# Nanobody mutations against a RelE/ParE family toxin

The target is a type II toxin-antitoxin system RelE/ParE family toxin from Burkholderiaceae.

Target sequence: MIRVDFAETFVERLEAISKFILEQQDALSAPQRMDDLWEQIFRFRDLVMIHPQLGRPAEFLATQSIEGQTRLDKLKRLASEAGVPDFREYVLRSHVILYAHSETRAIVISIRHQRELGYAPPGD

Starting nanobody, numbered sequentially along the chain: QVQLQESGGGLVQPGGSLTLSCAASGYIDDDASIGWFRQAPGKENEGVAAIRIAINRPTYADSVKGRFTISRDNAKDTVYLRMNSLKPEDTAIYYCASQKKYLWIASNVDYWGQGTQVTVSS

The two are predicted to dock like this:
Amino acid sequence: MIRVDFAETFVERLEAISKFILEQQDALSAPQRMDDLWEQIFRFRDLVMIHPQLGRPAEFLATQSIEGQTRLDKLKRLASEAGVPDFREYVLRSHVILYAHSETRAIVISIRHQRELGYAPPGD
Amino acid sequence: QVQLQESGGGLVQPGGSLTLSCAASGYIDDDASIGWFRQAPGKENEGVAAIRIAINRPTYADSVKGRFTISRDNAKDTVYLRMNSLKPEDTAIYYCASQKKYLWIASNVDYWGQGTQVTVSS
């Protein structure tokens, strides 16, 4: 089994998703929807601990801006320096998880709703 | 089976500090949260602070933010609540608890400790 860590960027995105779920008109079901999402996340973590190549190779959308490309390049450099150069996505029921890995480690980087285009880069 | 044992309660003057410990025995999945509730006389259980183990993310009740700090010893299944700037309204029985569900509310708790009394009085 490999080590799996959750990056601060993942926690930030999950908090944003939580806020969105809690603000829906159907607020009485929001706790259950959060529980379901967490179960999917931990199921994914358990599978990646055994099979780090579980997800599909990540295909980042081409960005039209120099700023966006610079942030993507920084993310790739940081992942390579941390020893997790392979980026993958795993599809949950309504969300997509982005993670980076090696043979011995994985870092869960971000989560987005499946209708979102791309991923928010790390802060500056 | 999980057992939670609190320690560190006592009597302290207003403005003082106290640190509670919670020793966990048995297996706690790291997809759970562990933390603290408190119950003052005649009041409902109030969530105080919790940490979701897998992501090491603390949360706090608004009434204790900036004064209380929850932390976890990575080498042991021990959770601490450092309480600073204590006020008389912090007087309560403090319970360690763990749960898998998202909302930190008493009805979601899977395992309770026995409680430790904290009294803030002149």

Nothing here has been tested at the bench, so every structure and every effect on binding is a model's prediction.

## CDR3 positions 101 and 102

The first mutant is K101G, in CDR3, where the lysine rests against the target's D35. K101G is a large predicted loss for binding, and the starting design remains the parent. The model cannot settle on a pose for this mutant, so there are no new contacts to inspect. Glycine removes a positive side chain beside an acid and loosens the backbone, and either could unsettle the loop.

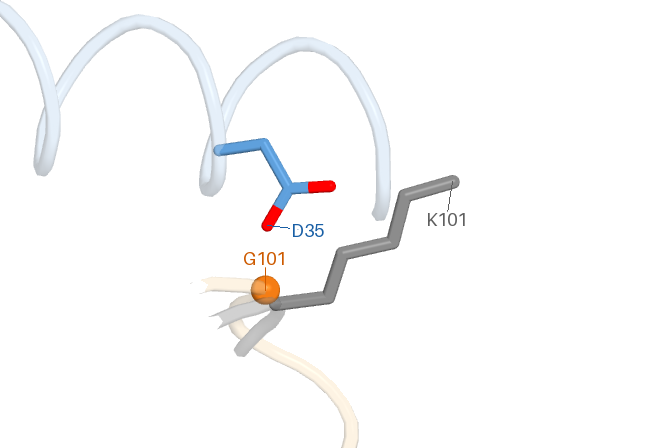
K101G beside the target's D35, with the old side chain in gray, the new one in orange and target residues in blue. These views use one predicted model apiece and draw its polar contacts as dashes; some don't hold up in repeat predictions, and the text doesn't count them.

Next door is Y102W. The tyrosine sits against the target's S18, M34 and W38, with a backbone hydrogen bond to D35. It seems from the prediction that the Y102W variant binds more strongly, and it becomes the parent. Tryptophan keeps those contacts, reaches the target's L14 and hydrogen-bonds to S18. The larger ring probably fills this mostly hydrophobic space between helices better, while still offering a polar group to the serine.

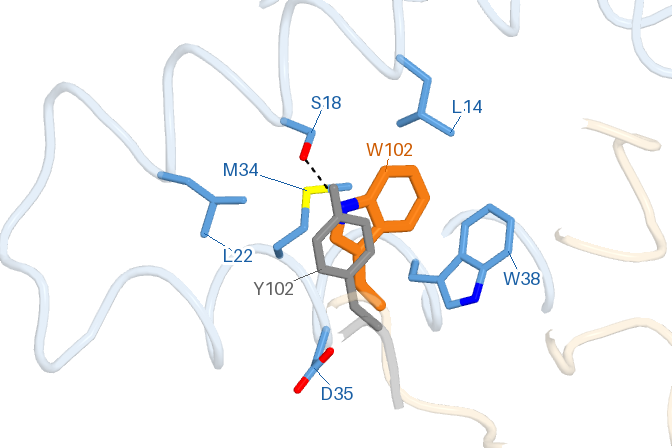
Y102W among the target's L14, S18, L22, M34, D35 and W38.

## CDR1 position 31 and its fellow loops

D31E lengthens an acid in CDR1. The aspartate touches the target's F42 and makes a backbone hydrogen bond to W38. This variant is predicted to bind more tightly than the parent, so E31 is carried forward along with W102. Glutamate gives up the hydrogen bond but stays on F42 and forms salt bridges with the target's R43 and R45. The extra methylene likely brings the charge within reach of the arginines, which appears to outweigh having the target's E39 and D46 nearby.

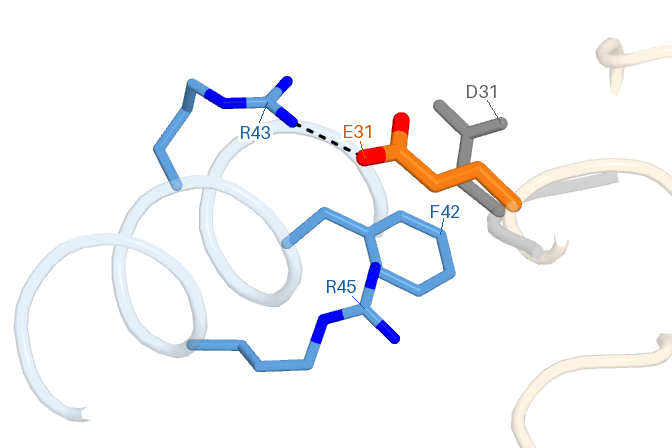
D31E with the target's F42, R43 and R45.

L103R puts a charge in CDR3, where the leucine leans on the target's P31. Going by the model, my guess is that L103R leaves binding about unchanged, and the parent keeps its leucine. Arginine still touches that proline, although the binder's W102 no longer packs against S18. Its long aliphatic stem can presumably stand in for leucine, while the charge finds no partner.

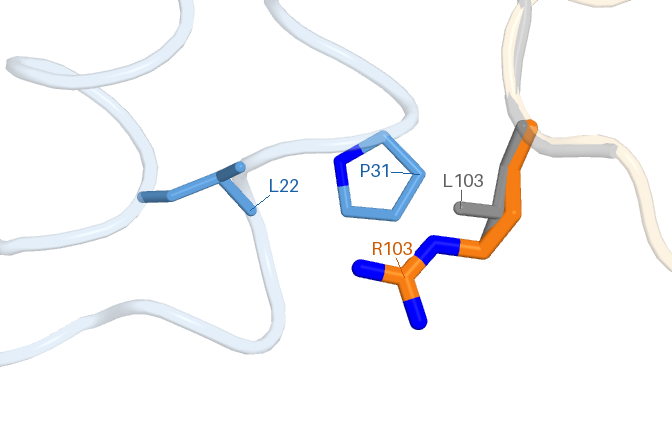
L103R near the target's L22 and P31.

E31I+R57K changes CDR1 and CDR2 together. E31 has its salt bridges to the target's R43 and R45, while R57 pairs with E8 and E15 and lies against V11. By the model's reckoning, this variant is a weaker binder than the parent, and neither mutation is kept. Isoleucine packs against W38 and F42, with a backbone hydrogen bond to W38, and lysine still touches V11 and E15. However, the salt bridges at both positions disappear, as does the contact between the binder's R52 and W38. Lost charge pairing is the likely cost, but I can't divide it between the mutations.

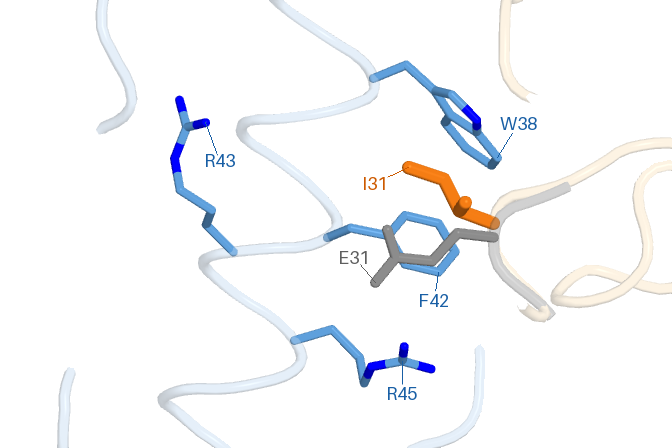
E31I with the target's W38, F42, R43 and R45.

## CDR2 and the patch around F6

I55L+K101R combines two conservative swaps. I55, in CDR2, nestles against the target's F6, V11 and W38, and K101 lies on D35. With I55L+K101R, the modelled interaction is essentially undisturbed, so the parent stays. Leucine additionally reaches F10 and arginine makes a salt bridge with D35, while the binder's R52 comes off W38. The new contacts may be worth little, or gains and losses may cancel.

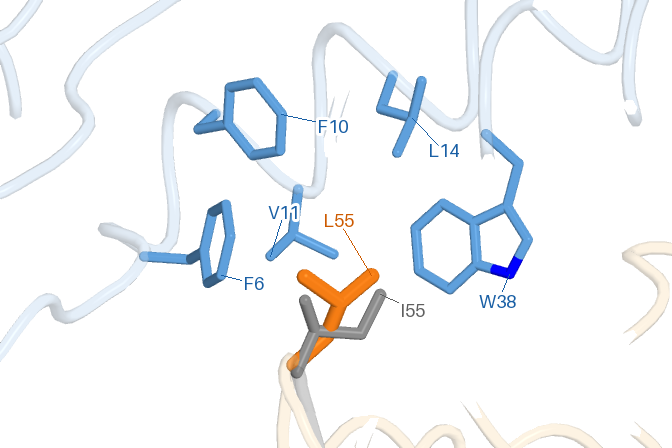
I55L among the target's F6, F10, V11, L14 and W38.

P58A alters a CDR2 proline that has no consistent contact with the target. P58A is predicted to be binding-neutral and is not carried forward. Alanine makes no lasting contact either, and the loop apparently holds its shape without the proline ring.

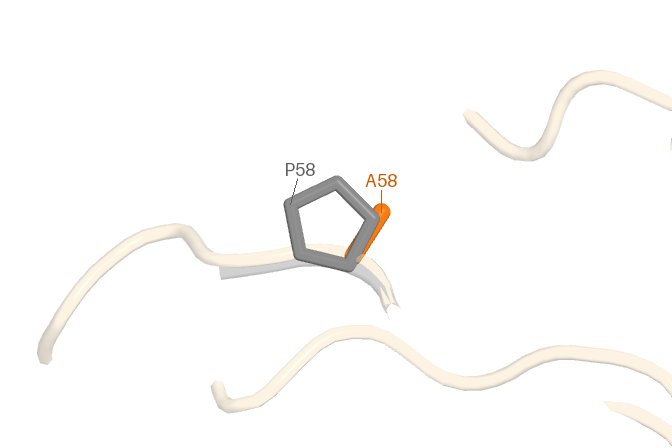
P58A, with no target residue near enough to draw.

## Position 103 and the target's P31

L103T replaces the leucine on the target's P31 with a small polar residue. It seems that this variant binds far less strongly than the parent in the model, and it is dropped. No reliable pose emerges, so any explanation is tentative. Threonine is short and branches next to the backbone, so it may fail to cover the proline as leucine and arginine do, or it may change the loop's shape.

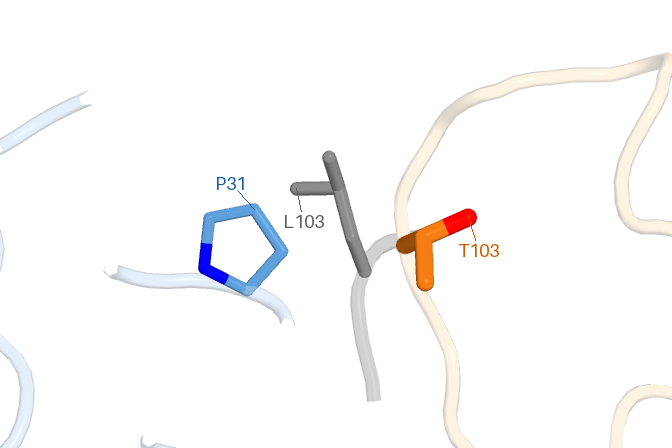
L103T laid onto the parent's pose, beside the target's P31.

E31P+L103V removes both the glutamate that pairs with the target's R43 and R45 and the leucine on the target's P31. The computed result is looser binding than the parent's, so both mutations are set aside. Valine touches the target's L22, P31, M34 and D35, with a backbone hydrogen bond to D35, and the binder's N108 also hydrogen-bonds to D35. The new proline keeps F42 and has a backbone hydrogen bond to W38, but the salt bridges are gone and the binder's R52 leaves W38. The missing salt bridges could account for the loss, so this says little about valine alone.

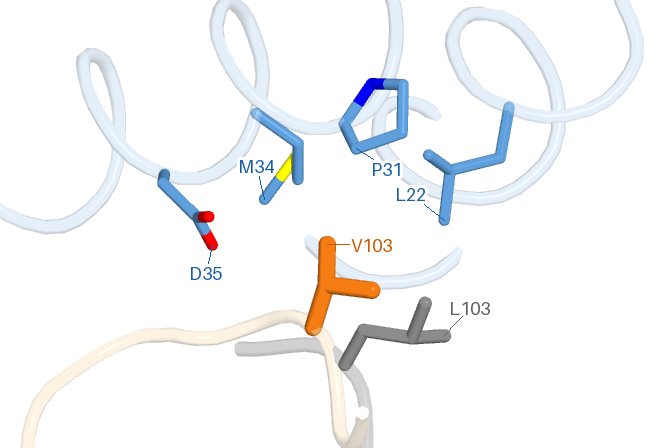
L103V with the target's L22, P31, M34 and D35.

L103M offers a flexible, unbranched hydrophobe in place of the leucine on the target's P31. My guess from the modelling is that L103M weakens binding, so leucine stays. Methionine settles on the target's L22 and leaves the proline. That suggests covering the proline matters more here than simply being hydrophobic.

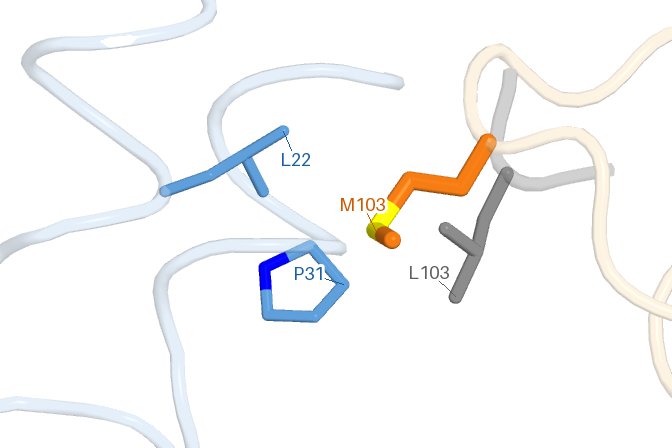
L103M near the target's L22 and P31.

## The CDR1 and CDR3 contacts around W38

E31N puts a shorter, neutral amide where glutamate touches the target's F42 and pairs with R43 and R45. By the model's reckoning, this variant is a weaker binder, and the parent is retained. Asparagine keeps F42 and has a backbone hydrogen bond to W38, much like the original aspartate, but makes no salt bridge. Polarity alone does not seem to replace a charge that reaches the arginines.

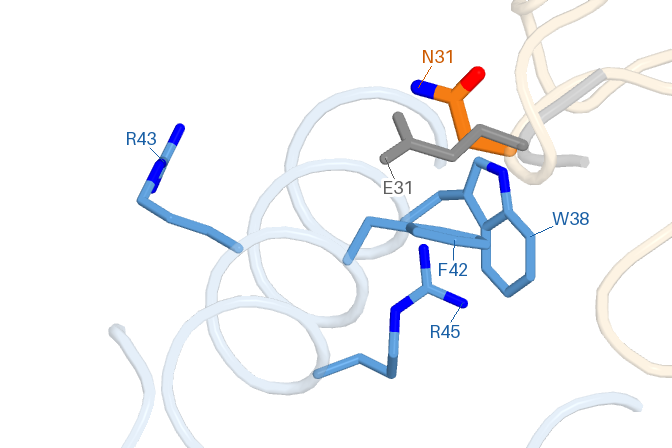
E31N with the target's W38, F42, R43 and R45.

E31G+R52M strips away the same glutamate side chain and changes the CDR2 arginine that lies against the target's W38. With this pair, the predicted interaction is severely undermined, and neither mutation survives. Methionine still packs on W38, but glycine has only a backbone hydrogen bond to that residue, losing F42 as well as the salt bridges. The binder's R57 also loses its pairing with E8. Lost packing and extra flexibility at position 31 could explain the size of the drop, although R52M may share the blame.

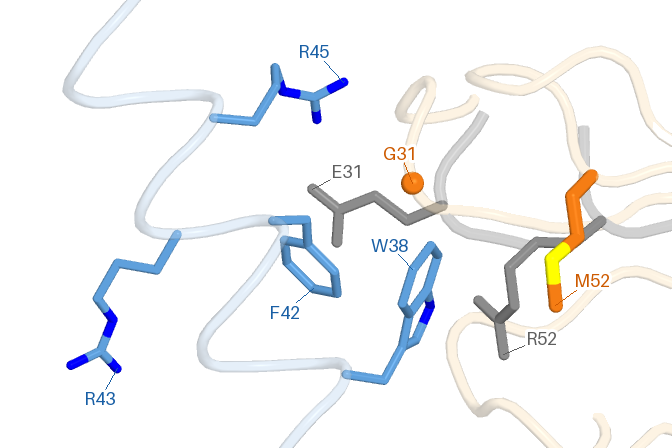
E31G+R52M with the target's W38, F42, R43 and R45.

K101R+W102Y swaps the lysine on the target's D35 and restores the original tyrosine. In the parent's structure, W102 spreads across the target's S18, L22, P31, M34 and W38. K101R+W102Y is a predicted loss for binding, so the parent stands. Arginine forms a salt bridge with D35, and tyrosine hydrogen-bonds to S18 and keeps M34, W38 and the backbone bond to D35. It misses L22 and P31, however, and the binder's R57 stops packing against E15. Given the earlier result for Y102W alone, the smaller ring is the likelier cause.

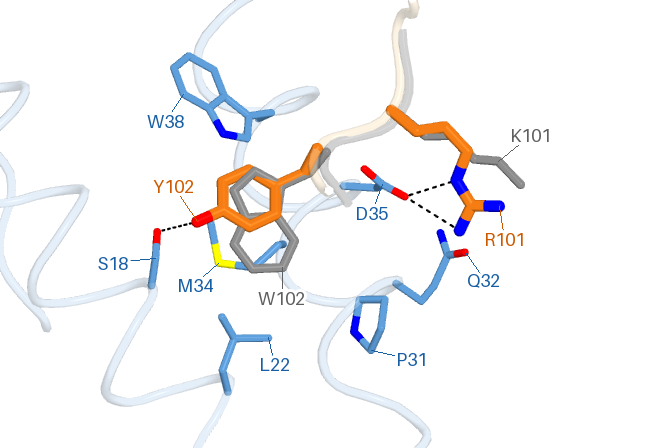
K101R+W102Y among the target's S18, L22, P31, M34, D35 and W38.

E31W puts a large aromatic in place of the glutamate between the target's F42, R43 and R45. It seems from the prediction that this variant binds less strongly than the parent, and glutamate stays. Tryptophan packs against the target's F6, W38, I41, F42 and R45 and hydrogen-bonds to the backbone of W38. The salt bridges vanish, though, and the binder's A54 loses F42. Broader packing apparently cannot repay the lost charge pairing.

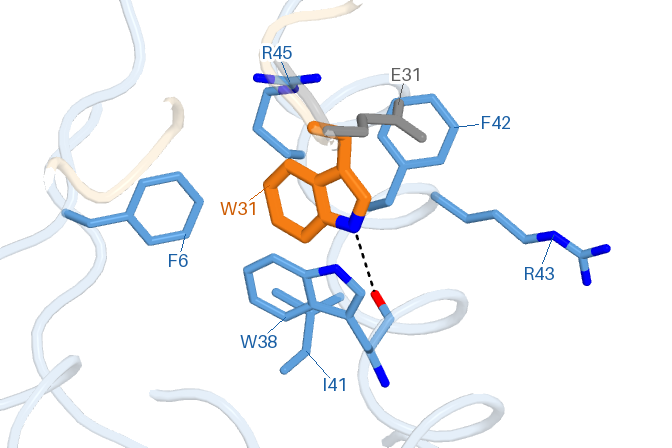
E31W among the target's F6, W38, I41, F42, R43 and R45.

## Positions 29 and 55

D29S+I55L changes a CDR1 aspartate with no regular target contact, along with the isoleucine on the target's F6, V11 and W38. This variant is predicted to bind more tightly than the parent and takes its place. Leucine again adds F10, while serine makes no steady contact. Leucine may fit the aromatic patch better, and removing an acid may ease repulsion within CDR1 or from the target's acidic residues. Neither mutation is tried alone, and I55L+K101R gives no predicted gain, so the contacts don't settle which deserves credit.

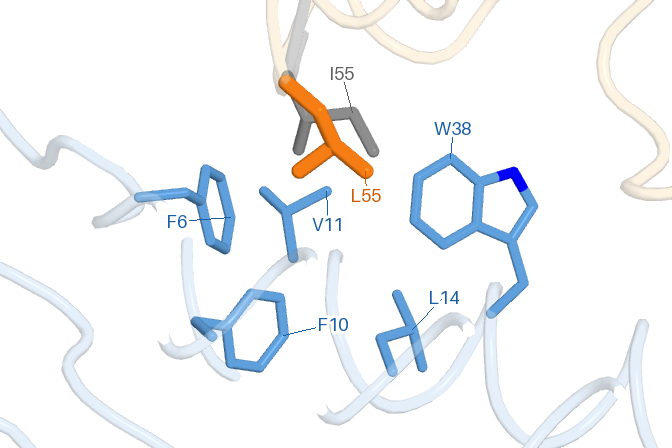
I55L among the target's F6, F10, V11, L14 and W38.

## What this target wants from a binder

The best design carries D29S+D31E+I55L+Y102W. It is predicted to bind far better than the starting nanobody, with a confidently modelled interface.

Final sequence: QVQLQESGGGLVQPGGSLTLSCAASGYISDEASIGWFRQAPGKENEGVAAIRIALNRPTYADSVKGRFTISRDNAKDTVYLRMNSLKPEDTAIYYCASQKKWLWIASNVDYWGQGTQVTVSS

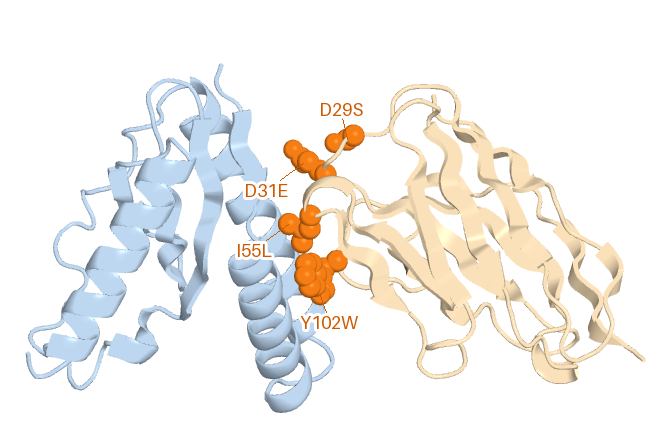
The final complex, with the target in pale blue, the binder in pale orange and the side chains that differ from the start as orange spheres.

The predictions favor a hydrophobic center built around the target's W38. Tryptophan at binder position 102 fills the space by L14, S18 and M34, and leucine or isoleucine at 55 covers the patch around F6 and V11. The binder's R52 lies on W38 and A54 on F42, though neither is tested alone.

Around that center, they favor matched charges. Glutamate at 31 reaches the target's R43 and R45, helped by the binder's D30 on R45, and arginine at 57 pairs with E8 and E15. Position 101 suits a long basic side chain beside D35. Position 103 should cover the target's P31, with leucine and arginine doing about equally well.

The predictions argue against glycine at 101, threonine or methionine at 103, a return to tyrosine at 102, and trading the glutamate at 31 for a shorter or uncharged residue, even one that touches more of the target.